Client: Which surface of the target does the binder cover?

Consultant: A mostly helical patch on adenosylcobinamide kinase from Bacillaceae, mixing hydrophobic and charged side chains. All structures and binding effects here are computed, not measured.

Client: The target sequence is: MNIRERIVVFEGLEAAIRRIPDVAHWKRMFRIWHEWEQQGAGRTVVWIGSDITQGIVPVEKEERLWRDVTGWCYQQLAQLCDRVDRVWCGLAERMK

The starting nanobody, numbered sequentially rather than by an antibody scheme, is: EVQLVESGGGLVQAGGSLRLSCVASGISLSRSINAWYRQPPGNERDWVATIRRDSSSSADSVKGRFTVSRDNAKNTLYLQMNSLEPEDTATYYCWDSNADIWGQGTLVTVSS

The binder's CDR2 residue Ser55 lies against target Lys61 and Leu65 and hydrogen-bonds to the Lys61 backbone. What's the predicted binding outcome of S55W?

Consultant: No meaningful shift, so the starting design remains the incumbent. Tryptophan adds contact with target Arg64 and Asp68, but the hydrogen bond goes, as does binder Asp54's salt bridge to Arg64. Gains and losses probably cancel.

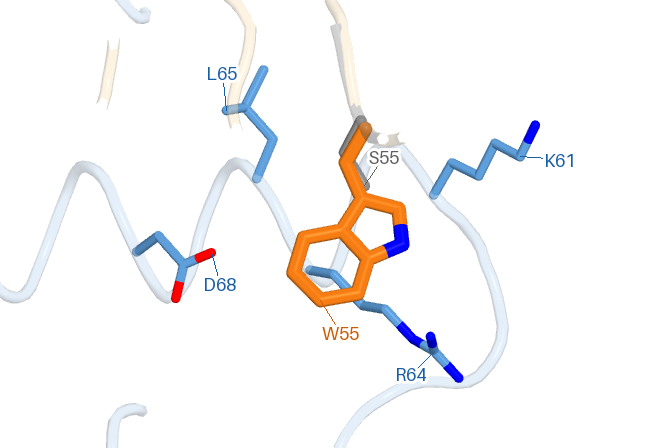
S55W beside target Lys61, Arg64, Leu65 and Asp68, with the old side chain gray, the new orange and target residues blue. Only one of the repeated predictions is pictured each time, with dashes for its possible hydrogen bonds; a bond that most other predictions lack is treated as absent in the text.

Client: Binder Ile33 in CDR1 touches target Val69 and Trp72, and Ser97 in CDR3 also meets Trp72. Does I33L+S55Q+S97Y sacrifice binding strength?

Consultant: Yes, heavily, by prediction. The mutant has no reliable docked structure, so contacts cannot explain the loss.

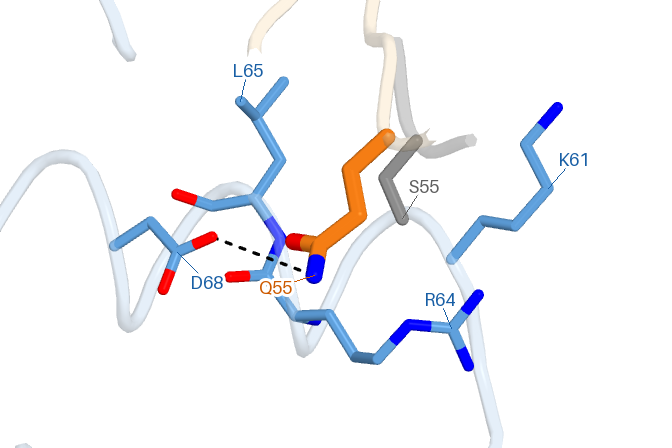
S55Q with target Lys61, Arg64, Leu65 and Asp68.

Client: Binder Asp54 in CDR2 rests on target Lys61 and pairs with Arg64. Is D54Y predicted to be enhancing, neutral or detrimental for affinity?

Consultant: Strongly detrimental, with no trustworthy placement on the target. A large, mostly nonpolar ring may suit this charged spot poorly.

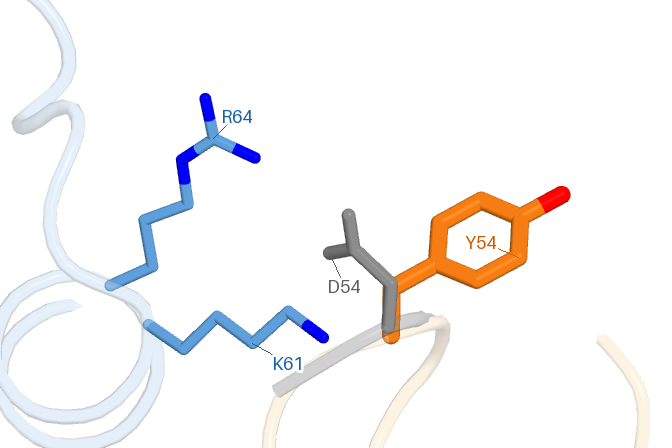
D54Y near target Lys61 and Arg64.

Client: Binder Ser56 grazes target Leu65, Ser97 meets Trp72, and Asp100 in CDR3 forms a salt bridge with Lys27. Does S56L+S97W+D100N bind less well than the incumbent?

Consultant: Yes, far less well in the predictions, and its position is uncertain. Crowding near Trp72 or the lost charge could contribute, but neither is tested alone.

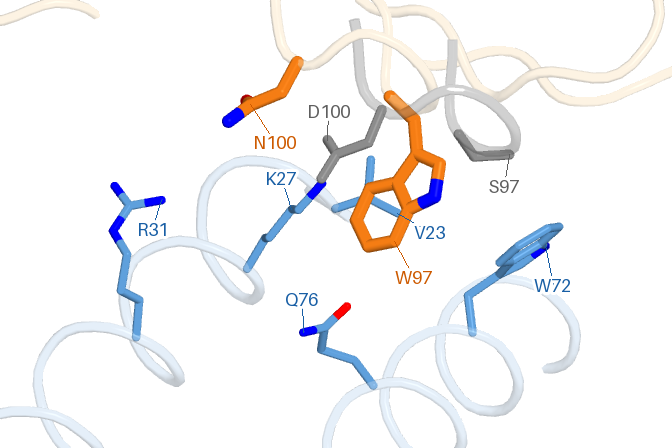
S97W and D100N with target Val23, Lys27, Arg31, Trp72 and Gln76.

Client: Say we engineered D54S+S55N+W95I+D100N into the binder. Its Trp95, in CDR3, touches target Val23 and Trp72, while the other residues contact Lys61, Arg64, Leu65 and Lys27. Gain, loss or no real change?

Consultant: A large predicted loss, without a dependable binding arrangement. Two acidic groups and a broad aromatic surface vanish together, so the cause is unresolved.

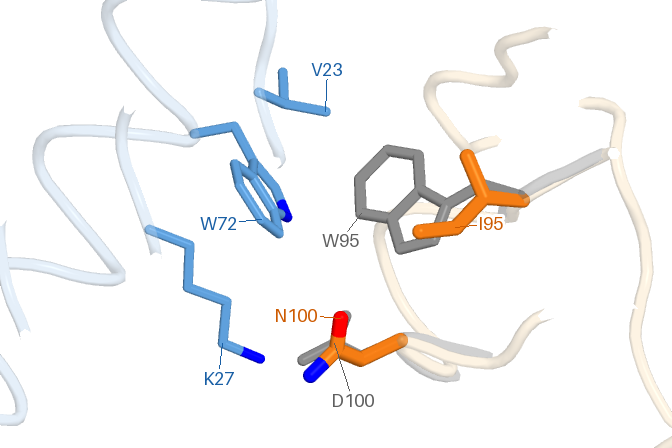
D100N and W95I beside target Val23, Lys27 and Trp72.

Client: Back to binder Asp54, the partner of target Arg64. Does D54V strengthen or weaken the complex?

Consultant: It is predicted to weaken it greatly, leaving no credible pose. Valine is much smaller than tyrosine, so hydrophobic character may matter more here than bulk.

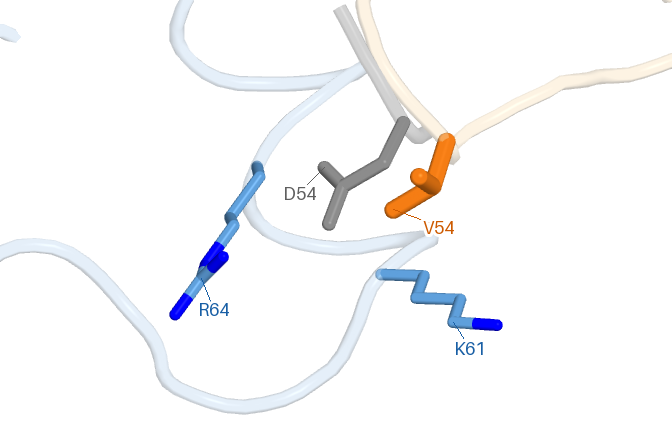
D54V next to target Lys61 and Arg64.

Client: Binder Asp54, Ser55 and Ser56 face target Lys61, Arg64 and Leu65, and Ser97 faces Trp72. What's the outcome of D54S+S55V+S56K+S97R?

Consultant: A clear reduction in predicted binding, with uncertain docking. Added positive charge near the target's basic residues might hurt, though no contacts support that guess.

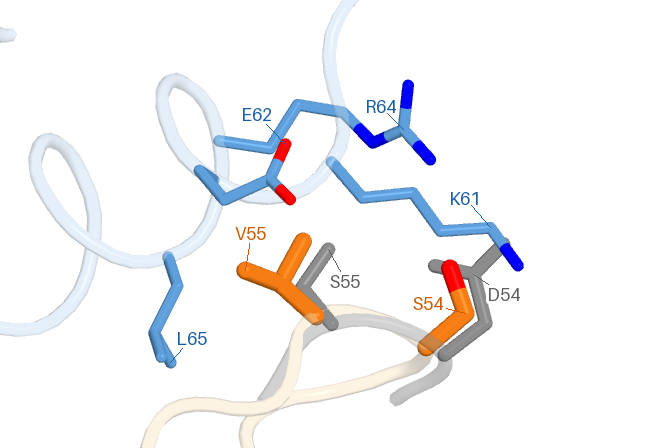
S55V and D54S with target Lys61, Glu62, Arg64 and Leu65.

Client: Binder Ile33, Trp95 and Ser97 all touch target Trp72, and Ser56 brushes Leu65. Does I33N+S56V+W95L+S97M sacrifice binding strength?

Consultant: Yes, predicted strength falls sharply, and no convincing complex emerges. Reshaping three neighbors of Trp72 at once plausibly spoils the hydrophobic fit.

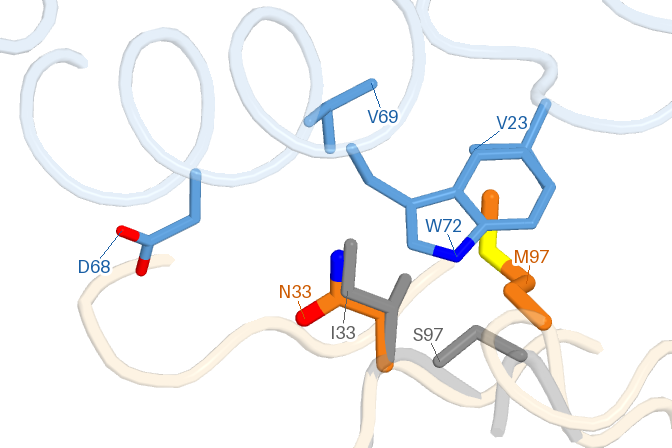
I33N and S97M among target Val23, Asp68, Val69 and Trp72.

Client: D54L+S97L+D100G replaces the binder's partners for target Arg64, Trp72 and Lys27. How would you classify its effect on affinity?

Consultant: Severely detrimental, as computed, with no settled pose. That fits the trouble with hydrophobic residues at binder position 54, although the other mutations could contribute.

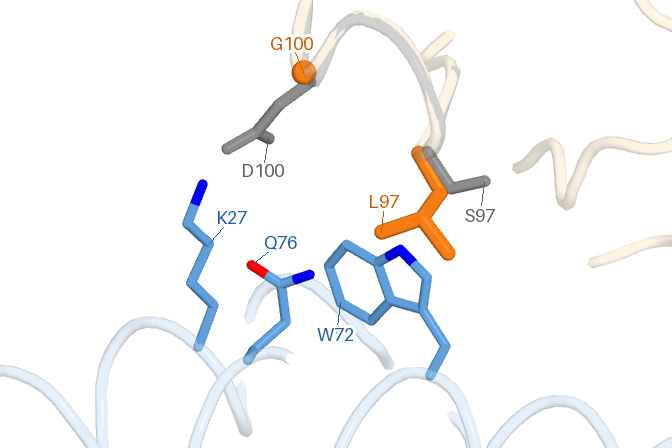
S97L and D100G near target Lys27, Trp72 and Gln76.

Client: D54G removes the binder side chain that meets target Lys61 and Arg64. Does this mutant bind less well than the incumbent?

Consultant: No, about as well by prediction, and the incumbent stays. Glycine only skims Lys61. The salt bridge thus appears dispensable, suggesting that tyrosine and valine hurt through what they add.

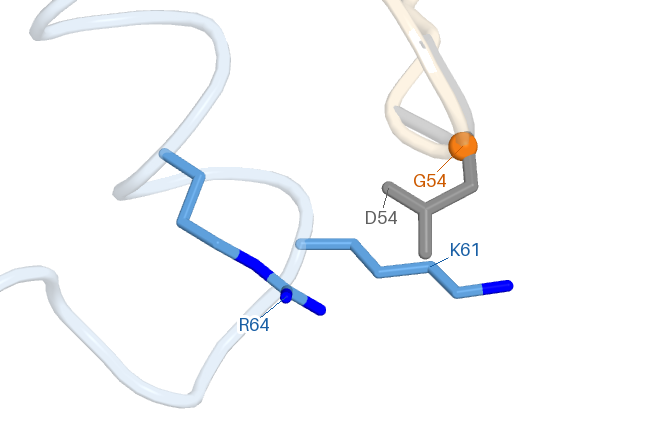
D54G alongside target Lys61 and Arg64.

Client: Say we introduce S28T+R52S+S57A+S58A. Binder Arg52 in CDR2 forms a salt bridge with target Asp68, Ser57 lightly touches Pro21 and Leu65, and Ser28 and Ser58 make no lasting contact. Gain, loss or no real change?

Consultant: A predicted gain, and this mutant becomes the incumbent. Ser52 hydrogen-bonds to Asp68, while binder Arg53 takes over the salt bridge. Ala57 just reaches Leu65, and Thr28 and Ala58 stay unengaged. Giving Asp68 two partners may help, but no mutation is isolated.

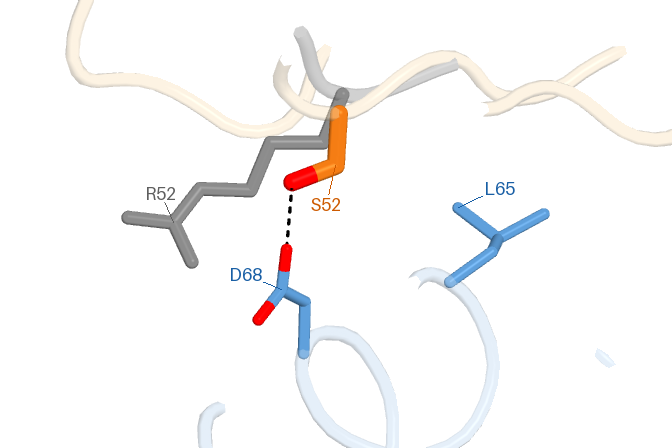
R52S with target Leu65 and Asp68.

Client: Binder Ser52 and Arg53 now hold target Asp68, Ser55 bonds to Lys61, and Ser97 bonds to Trp72 through its backbone. Does S52M+R53N+S55Y+S97Y strengthen or weaken the complex?

Consultant: It weakens it markedly in the predictions, with no reliable geometry to inspect. Replacing both partners of Asp68 is one possible cause, and bulk at binder position 97 is another.

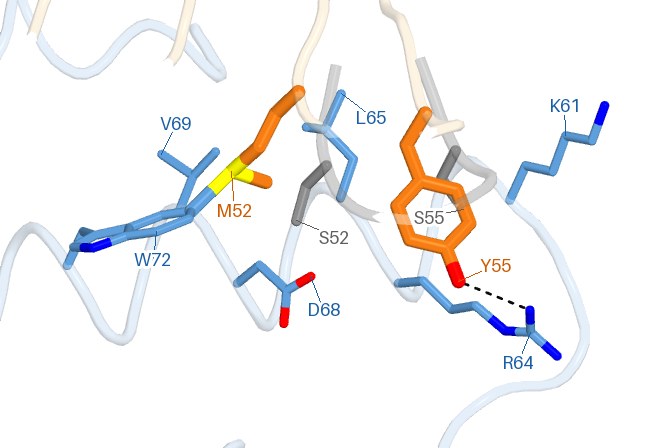
S55Y and S52M with target Lys61, Arg64, Leu65, Asp68, Val69 and Trp72.

Client: In the incumbent, Asp54 pairs with target Arg64, Ala58 has no stable contact, and Ser97 sits on Trp72. What's the binding outcome of D54T+A58D+S97A?

Consultant: A predicted improvement, making this the incumbent. Thr54 hydrogen-bonds to target Asp68 and, through its backbone, to Arg64. Ala97 stays against Trp72 and makes a backbone hydrogen bond to Lys27, while Asp58 remains uninvolved.

Elsewhere, binder Arg53 loses its salt bridge, Trp95 trades Trp72 for Ala24, and Thr50 swaps its bond to Pro21 for contact with Leu65. Threonine resembles valine in shape, so its hydroxyl may be what suits this site, though the background differs and three mutations share the result.

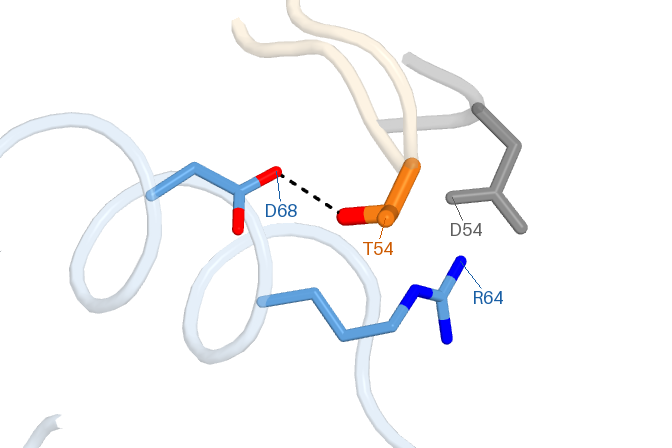
D54T beside target Arg64 and Asp68.

Client: Binder Ser55 now contacts target Lys61, Arg64 and Leu65, Ser56 grazes Lys61 and Leu65, and Asp100 rests on Lys27. Does S55T+S56T+D100L sacrifice strength?

Consultant: Yes, a great deal of predicted strength, with no well-defined docking. Branched side chains might strain CDR2, or leucine might suit Lys27 poorly.

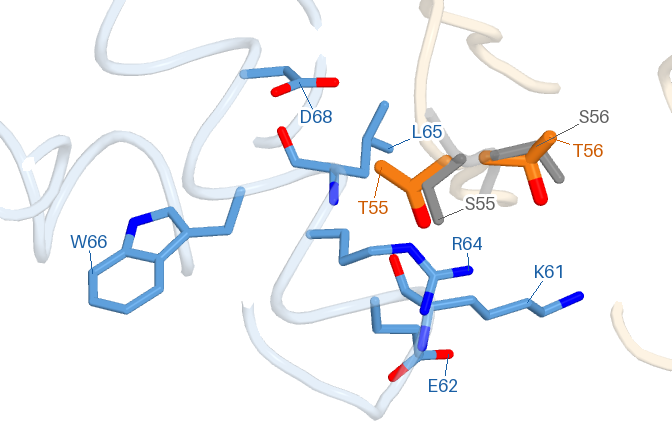
S55T and S56T near target Lys61, Glu62, Arg64, Leu65, Trp66 and Asp68.

Client: Binder Ser52 bonds to target Asp68, Ser55 and Ser56 face Lys61, and Trp95 covers Val23, Ala24 and Lys27. Is S52N+S55F+S56N+W95M enhancing, neutral or detrimental?

Consultant: Strongly detrimental to predicted affinity. Asn52 keeps the Asp68 bond, Phe55 lies on Lys61, Glu62 and Leu65, and Asn56 brushes Leu65. However, Met95 reaches only Val23, and binder Thr54 loses its bonds to Arg64 and Asp68. Those losses probably outweigh the bonds regained by binder Thr50 and Asp100.

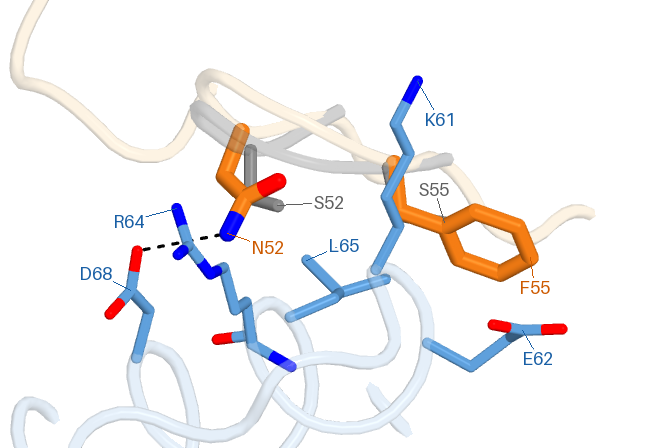
S55F and S52N with target Lys61, Glu62, Arg64, Leu65 and Asp68.

Client: S55G strips the side chain from binder Ser55, which hydrogen-bonds to target Lys61 and touches Arg64 and Leu65. Does it bind less well than the incumbent?

Consultant: No, it is predicted to bind better and is carried forward. Gly55 makes only glancing contacts, but binder Ser56 gains a backbone-to-backbone hydrogen bond with Lys61, Thr54 settles against Arg64, and Thr50 bonds to Pro21 again. Binder Trp95 and Asn98 lose contacts with Lys27. Since tryptophan was tolerated earlier, glycine probably helps by letting the loop adjust rather than simply by being small.

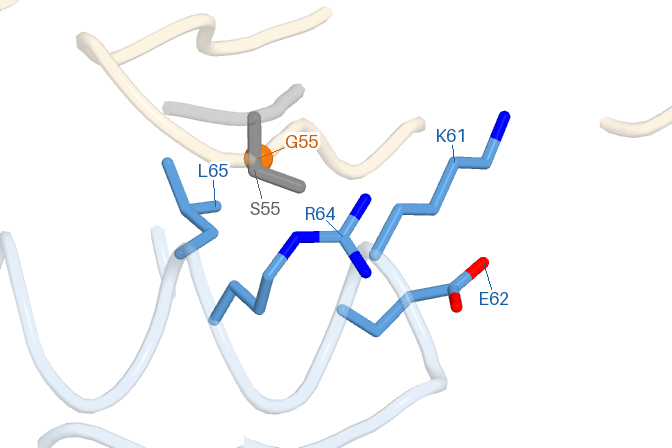
S55G beside target Lys61, Glu62, Arg64 and Leu65.

Client: Which design is best overall?

Consultant: That last mutant, which carries S28T+R52S+D54T+S55G+S57A+S58D+S97A relative to the start. Its predicted binding is far better, and its modelled interface is confident.

Its sequence is: EVQLVESGGGLVQAGGSLRLSCVASGITLSRSINAWYRQPPGNERDWVATISRTGSADADSVKGRFTVSRDNAKNTLYLQMNSLEPEDTATYYCWDANADIWGQGTLVTVSS

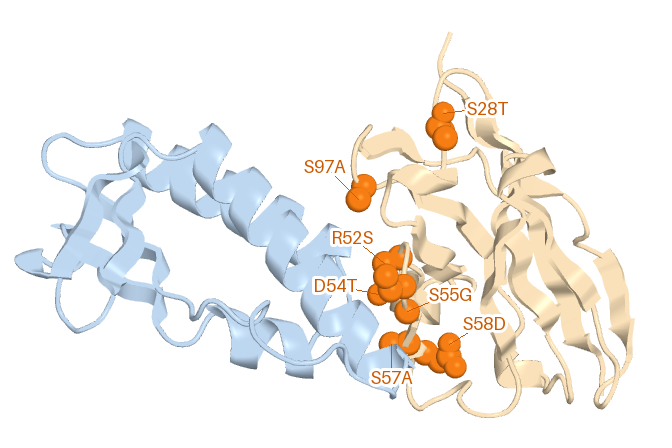
The final complex, with the target pale blue, the binder pale orange and side chains that differ from the start as orange spheres.

Client: So what does this target want from a binder?

Consultant: The predictions favor hydrophobic cover for target Val23, Ala24, Val69 and Trp72, shared among binder Ile33, Trp95, Ala97 and Trp102. Framework Tyr37 and Trp47 meet the target's Pro21–Ala24 stretch, with Tyr37 supplying hydrogen bonds, though those framework residues were never varied. In CDR2, the predictions favor small hydroxyl side chains at 52 and 54 for target Asp68, and glycine at 55, with the loop's backbone bonding to Lys61 and Arg64.

They disfavor hydrophobic residues at binder position 54. Every mutant that enlarges residue 97 or replaces Ile33, Ser56, Trp95 or Asp100 also loses predicted binding, but those mutations always come in combinations, so those warnings are less certain.